Designing a minibinder against phosphopantetheine adenylyltransferase

The target was phosphopantetheine adenylyltransferase from Eubacteriales, with this sequence: MNSGGLEDIKRMVFPGTFDPFTSGHLDVVERALPLCDQLYVAVFDNANKRPAADRASRLAWIRKALLAYPAVQVLSFDGLLVDFCHRNGVTAIVRGLRSAAQFEEEQTMAEINRRIGGGIETVFLPSLPDKRHLSSSAVRELLRLGGDITGMVPTVIEPDLVEHYGKRATE

The starting minibinder had this sequence: GKITLELIEKKLRELFPGAEILKGGERVIAFNINYQLSVVPRKEVKVTFSNSVEGIQKSKTVKNEKELDETLEYIKKEVEKLQ

Predicted complex (target, then binder):
Amino acid sequence: MNSGGLEDIKRMVFPGTFDPFTSGHLDVVERALPLCDQLYVAVFDNANKRPAADRASRLAWIRKALLAYPAVQVLSFDGLLVDFCHRNGVTAIVRGLRSAAQFEEEQTMAEINRRIGGGIETVFLPSLPDKRHLSSSAVRELLRLGGDITGMVPTVIEPDLVEHYGKRATE
Amino acid sequence: GKITLELIEKKLRELFPGAEILKGGERVIAFNINYQLSVVPRKEVKVTFSNSVEGIQKSKTVKNEKELDETLEYIKKEVEKLQ
């Protein structure tokens, strides 16, 4: 009897920079949740790009946006994604795909992670046609120019994003 | 007594004064850059602690307020180690 609280559960991770988290990312989360018992949304910094927002801010916004999803835990990590997966009992990585060019690059990383992670698989969720244009960089550019981002990000974090990335914040 | 979102919020604010607290319709979370603590009250209360420094998640289901308090005190000590 394993009544001590341990059960076999399927854990997945959705890694990203999330600078900021968008409605496209939310779509991935909502579509990934039926596939697992627990989902990590895991924030990291891209080695080749400096994030526009600090990690603490990005984590806070994601936590606010995903508060309604009890199966979601939001973390950050440094180092190899597969080491995070091993430490946390994660067996699959979830990625969203917005383009064919992205898939080729993502496929290469998925194979590397499978090999060095001892068989960790990557699940790709293609963006819905009406979500394909929703990128963090598009959101940041619109905010910098004073544009309207309604519908591009979860509503609950929109004021935070306007404050952080908006035209006045760059003064 | 009954373990409500309001009771959980009160306990988290007392035990984790350095954390940001968010109460939603399904759970209350306490967090900062280093960790997330999630408390989901249903028939039994699920407590999930995620430690970003070590990348570890621990979960426990508790049945009453005494067990909840003991679990939160344990987590408080773990959070203090992250300082």

Every structure and every effect on binding described here was computed, and none was measured.

The first step, R27K/Q36E/Q57E in the binder, was predicted to weaken binding. From a binder loop, R27 had hydrogen-bonded to the target's backbone at L66, L67, Y69 and V72, and also to its Q73. Of those bonds, lysine kept only the ones to Y69 and V72. The new glutamates formed salt bridges with the target's R63 and R11, so the loss of arginine's broad hydrogen-bonding head was a plausible cause, though not an isolated one. The starting design remained the incumbent, the best so far and the basis for the next step.

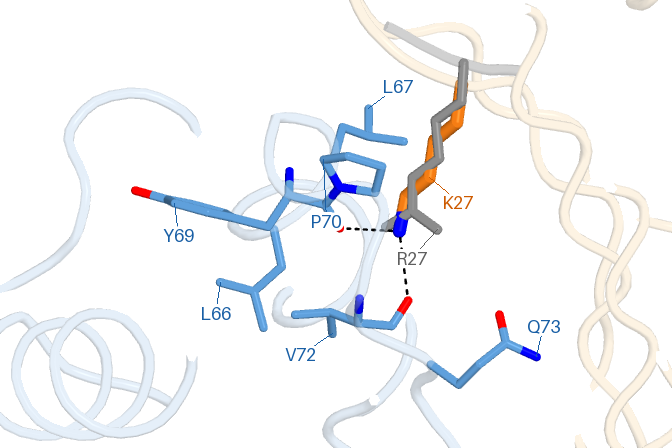
R27K, with the old side chain in gray, the new one in orange, and target residues including L66, L67, Y69 and V72 in blue. Only one of the repeated predictions is pictured each time, with dashes for its possible hydrogen bonds; the description keeps to bonds found in a majority of the models.

Q36V/S50M came out far behind in the prediction. On neighboring binder strands, Q36 had hydrogen-bonded to the target's R63, Q73 and V74 backbone, and S50 to its Q73. The variant could not be placed reliably on the target, perhaps because neither nonpolar side chain could supply those bonds.

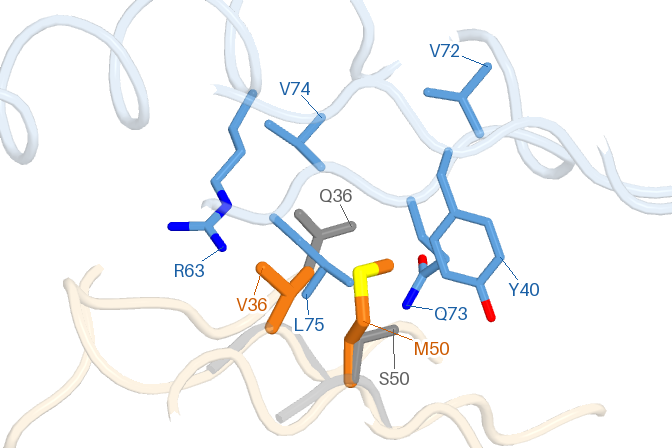
Q36V/S50M laid onto the earlier design's pose, near target residues R63, Q73, V74 and L75.

F31E/S50F/Q57E was expected to hurt badly, and its docking was uncertain. On the binder's second strand, F31 had rested against the target's A60 and R63. Trading that ring for a charge may have been costly, as may the added bulk at binder position 50, but the effects could not be separated.

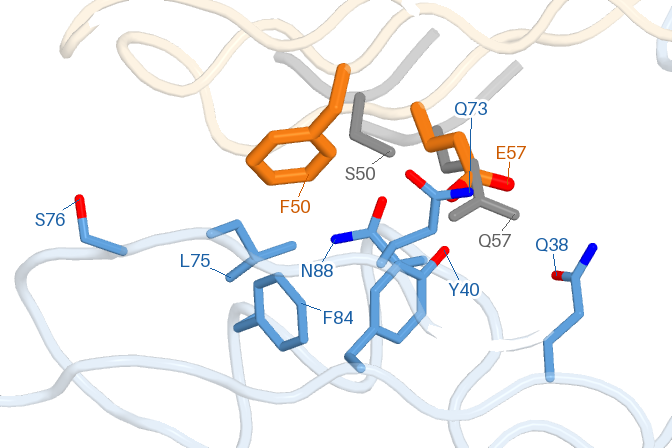
S50F and Q57E, with target residues Q38, Y40, Q73 and L75.

With Q36E/I56K/Q57E, predicted binding was about unchanged. The binder's E36 made a salt bridge to the target's R63 and kept the bond to its V74 backbone, while E57 preserved the bonds to target Q38 and Y40, and K56 leaned against target R87. Hydrogen bonds to target Q73 disappeared, so gains and losses may have cancelled. The incumbent stayed, but the tolerance for both glutamates cast more suspicion on the earlier R27K.

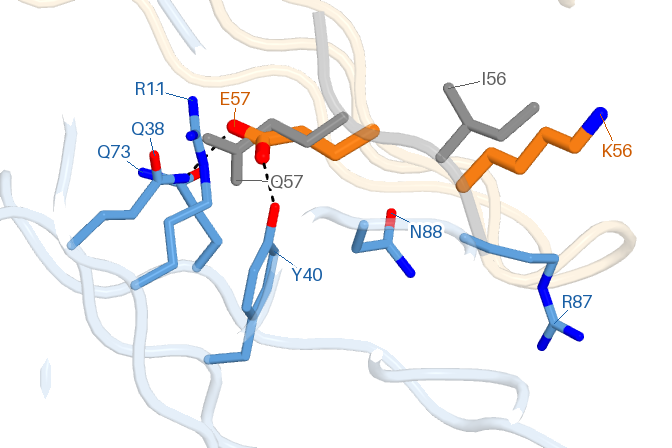
I56K and Q57E, with target residues Q38, Y40, R87 and N88.

I56R alone came out level in the prediction and was not kept. On the binder's fifth strand, isoleucine had only grazed the target's N88. Arginine lay against the target's R87, where repulsion between like charges may have offset the added contact.

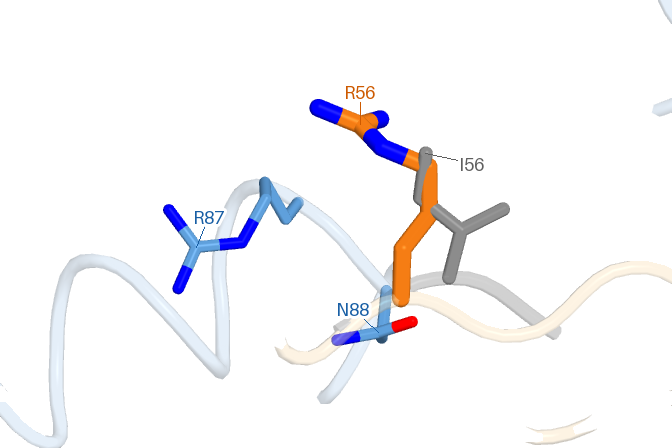
I56R, with target residues R87 and N88.

F31M was predicted to impair binding. Methionine still met the target's R63 but no longer its A60, and the binder's nearby I29 lost touch with R63. This single replacement suggested that a flat, rigid ring covered that stretch of target helix better than a flexible chain did.

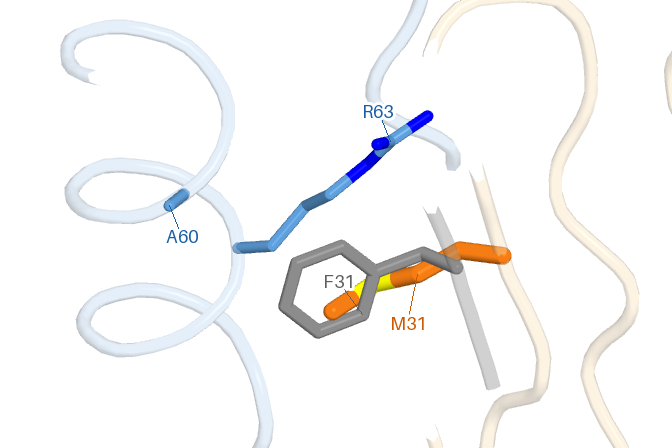
F31M, with target residues A60 and R63.

The I33A/G55T variant was predicted to bind more weakly. The binder's loop residue I33 had nestled against the target's R55 and A56, contacts that the shorter alanine gave up. Threonine at binder position 55 touched target R87 but lost glycine's backbone hydrogen bond to target N88. Either loss could have mattered.

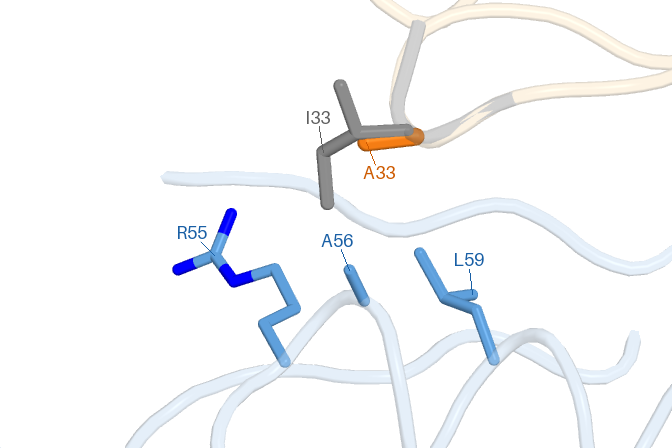
I33A, with target residues R55, A56 and L59.

T48I was predicted to strengthen binding and gave a new incumbent. On the binder's fourth strand, the old and new side chains both lay against the target's Q73, while elsewhere binder T71 gained contact with target M1. Isoleucine may have offered the carbon portion of Q73 a better nonpolar surface, although the contacts did little to explain the gain.

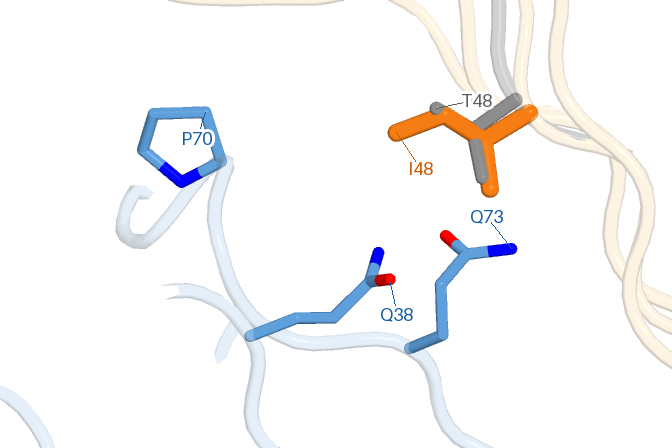
T48I, with target residues Q38, P70 and Q73.

On that background, I21V/G55M made no appreciable predicted difference and was set aside. Binder position 21 had no lasting contact with the target in either form. Methionine reached the target's F77 and F84 and retained the backbone bond to its N88, but lost one that glycine made to target R87 in this incumbent. Extra hydrophobic contact thus brought no evident net benefit.

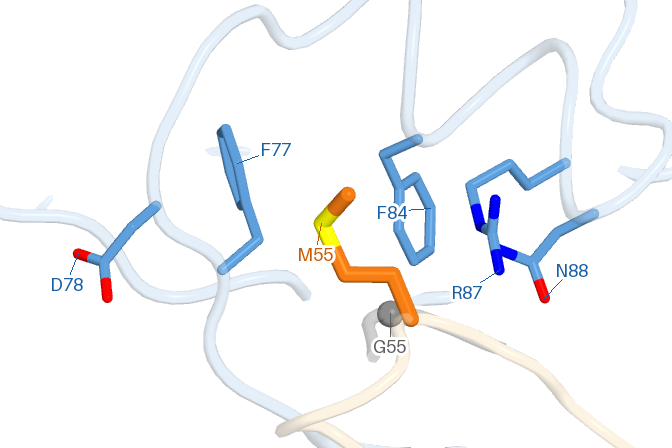
G55M, with target residues F77, F84, R87 and N88.

K23I/Q36E was predicted to impair binding severely, and no trustworthy placement emerged. K23, on the binder's first strand, had merely brushed the target's L67. Q36 had been closely engaged with target R63, Q73 and V74, but glutamate had been tolerated there before. The contacts did not explain a loss this large.

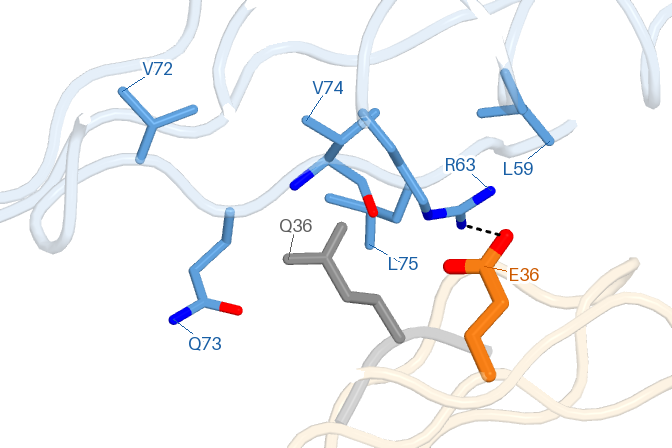
Q36E, with target residues R63, Q73 and V74.

V40I/S52A came out ahead in the prediction, and both replacements joined T48I in the incumbent. On the binder's third strand, isoleucine kept valine's contact with the target's P70 while offering an extra carbon. In a binder loop, S52A exchanged a hydrogen bond to the target's S76 backbone for contact with its L75. A better nonpolar fit at either site could have accounted for the gain.

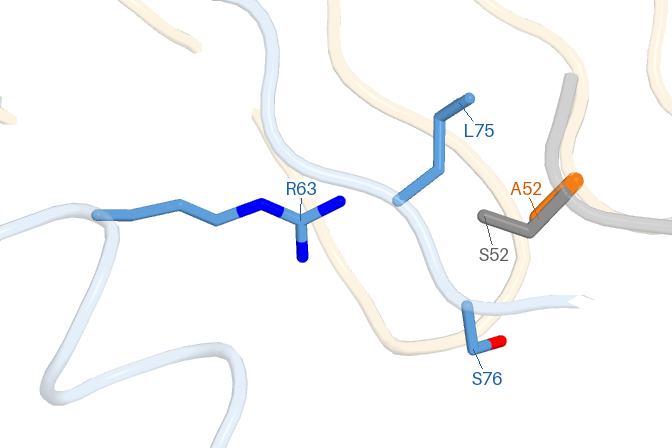
S52A, with target residues R63, L75 and S76.

The G55I/I56K variant was predicted to bind far more weakly, with no dependable model of the complex. The backbone of binder G55 had hydrogen-bonded to the target's R87 and N88, which I56 only skimmed. Since lysine at 56 and methionine at 55 had each been tolerated earlier, size alone seemed an unlikely cause. Isoleucine, like threonine before it, branches close to the backbone and may have disturbed those bonds.

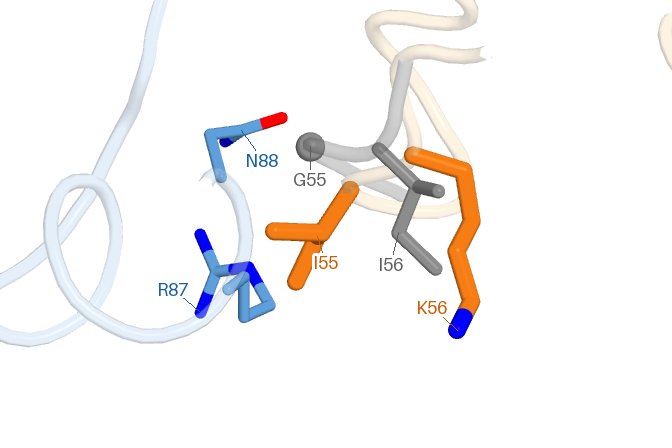
G55I/I56K laid onto the earlier design's pose, beside target residues R87 and N88.

Q36E/V45T/S50L was predicted to improve binding, and all three replacements were carried forward. The binder's E36 formed a salt bridge with the target's R63 and held on to its V74 backbone. Leucine at binder position 50 gave up serine's hydrogen bond to target Q73 but spread across Y40, Q73 and L75, while binder position 45 still made no steady contact. Charge pairing beside a wider nonpolar patch was a reasonable explanation, but no replacement could take sole credit, especially given the mixed history of Q36E.

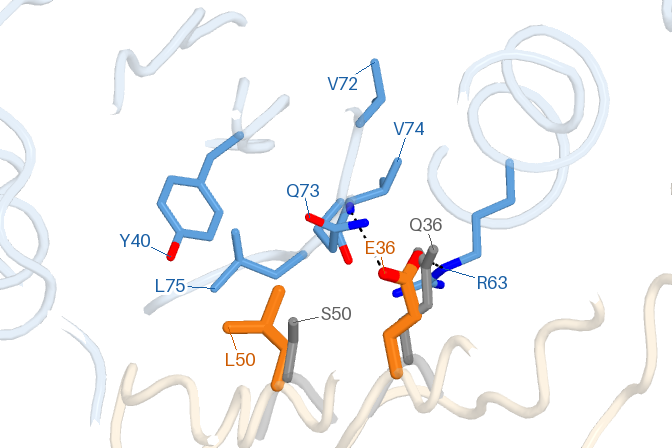
Q36E and S50L, with target residues Y40, R63, Q73, V74 and L75.

R42Q/Q57L/Y74W was expected to hurt greatly. Binder position 42 stayed at the fringe of the target's P70. Leucine at binder position 57 still touched target Y40 but could not reproduce glutamine's side-chain hydrogen bonds to Q38 and Y40, and the backbone pairing with target G4 vanished too. In the binder's second helix, W74 lost tyrosine's contact with target M1, and binder L50 also parted from Y40. Any of these losses might have contributed.

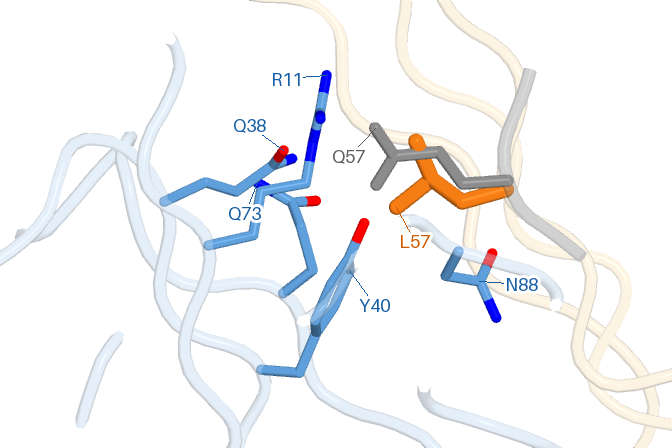
Q57L, with target residues Q38, Y40, Q73 and N88.

I33D/E36S fell far behind the incumbent in the prediction. The binder lost I33's contact with target R55 and E36's salt bridge to target R63. It settled in a different pose, with D33 against the target's L128 and S36 bonded to its F124 backbone, which suggested that the pair had removed important anchoring at the original site.

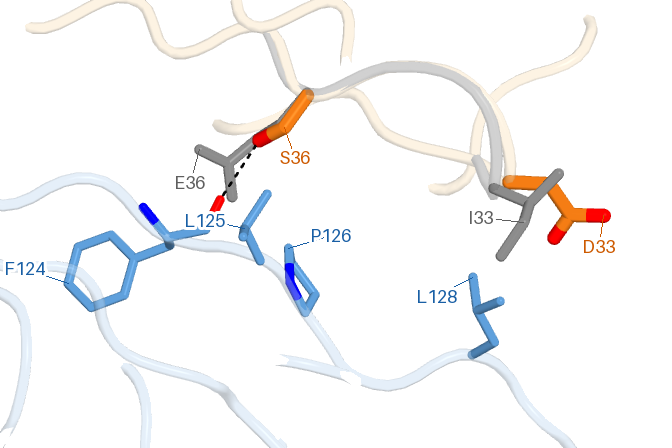
I33D/E36S with the old binder laid onto the new pose, near target residues F124 and L128.

L50I left predicted binding essentially where it was, so leucine stayed. Isoleucine met the same target residues, Y40, Q73 and L75, although binder E26 lost contact with target P70. This patch appeared to accept either branched aliphatic shape.

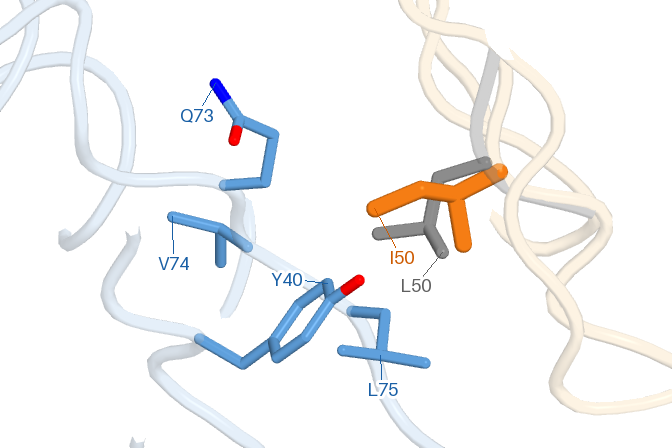
L50I, with target residues Y40, Q73, V74 and L75.

L22V/E36D/S59M was predicted to weaken binding sharply, leaving the binder's position unresolved. Binder L22 had lain along the target's R63, K64 and L67, and binder S59 had paired backbone to backbone with target N2. Valine might have fallen short of that helix, and aspartate, despite keeping the charge, might not have spanned target R63 and V74 as glutamate did. A cost from methionine could not be excluded.

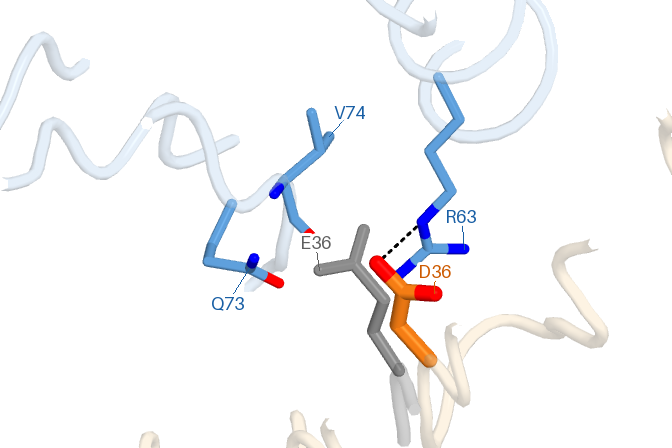
E36D, with target residues R63, Q73 and V74.

The R27H/E36I variant was predicted to bind much more weakly and yielded no convincing complex. Histidine probably lacked arginine's reach to the target backbone between L66 and V72, and isoleucine had no charge to pair with target R63. The incumbent stood.

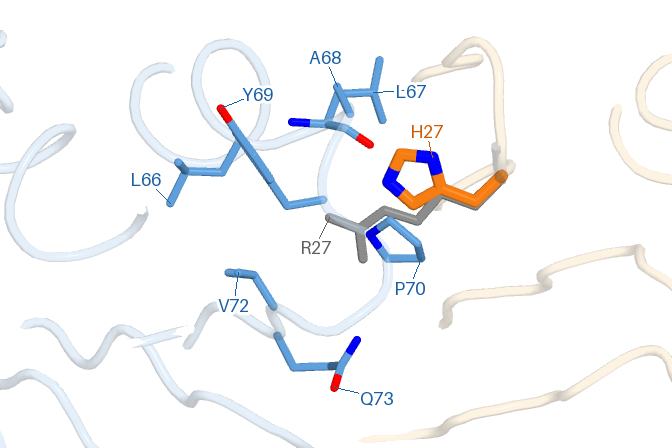
R27H laid onto the earlier design's pose, near target residues L66, L67, Y69 and V72.

The best design overall therefore carried Q36E/V40I/V45T/T48I/S50L/S52A. It was predicted to bind far more tightly than the starting design, through a confidently modelled interface, and had this sequence: GKITLELIEKKLRELFPGAEILKGGERVIAFNINYELSVIPRKETKVIFLNAVEGIQKSKTVKNEKELDETLEYIKKEVEKLQ

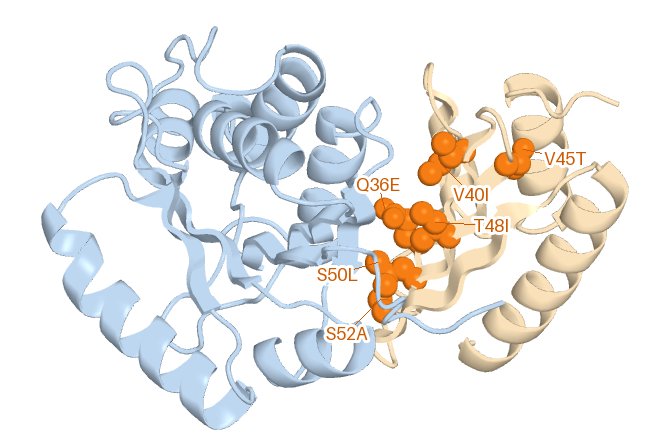
The whole final complex, with the target in pale blue, the binder in pale orange and the side chains that differed from the start as orange spheres.

So what did this target want from a binder? The predictions favored long polar side chains at the anchoring positions: arginine at 27 for the target backbone between L66 and V72, glutamate or glutamine at 36 for target R63 and V74, and glutamine at 57 for target Q38 and Y40, with glutamate tolerated there in one combination.

Around those anchors, they favored nonpolar side chains. The binder's L22, I29, aromatic F31 and I33 covered the target helix and adjoining loop from R55 to L67. Isoleucine at binder position 48, against target Q73, was the only gain shown by a lone replacement. Isoleucine at 40, leucine at 50 and alanine at 52 arrived in favorable combinations, meeting the target's P70, Y40 and L75, and isoleucine served about equally at 50. Glycine at binder position 55 preserved a backbone bond to target N88, and the same strand paired with the target's N terminus.

The predictions disfavored giving up the ring at binder position 31. They also went against variants with a shorter side chain at 27 or 33, a short or nonpolar one at 36, branching near the backbone at 55, or leucine at 57, although each of those warnings came from replacements made in combination.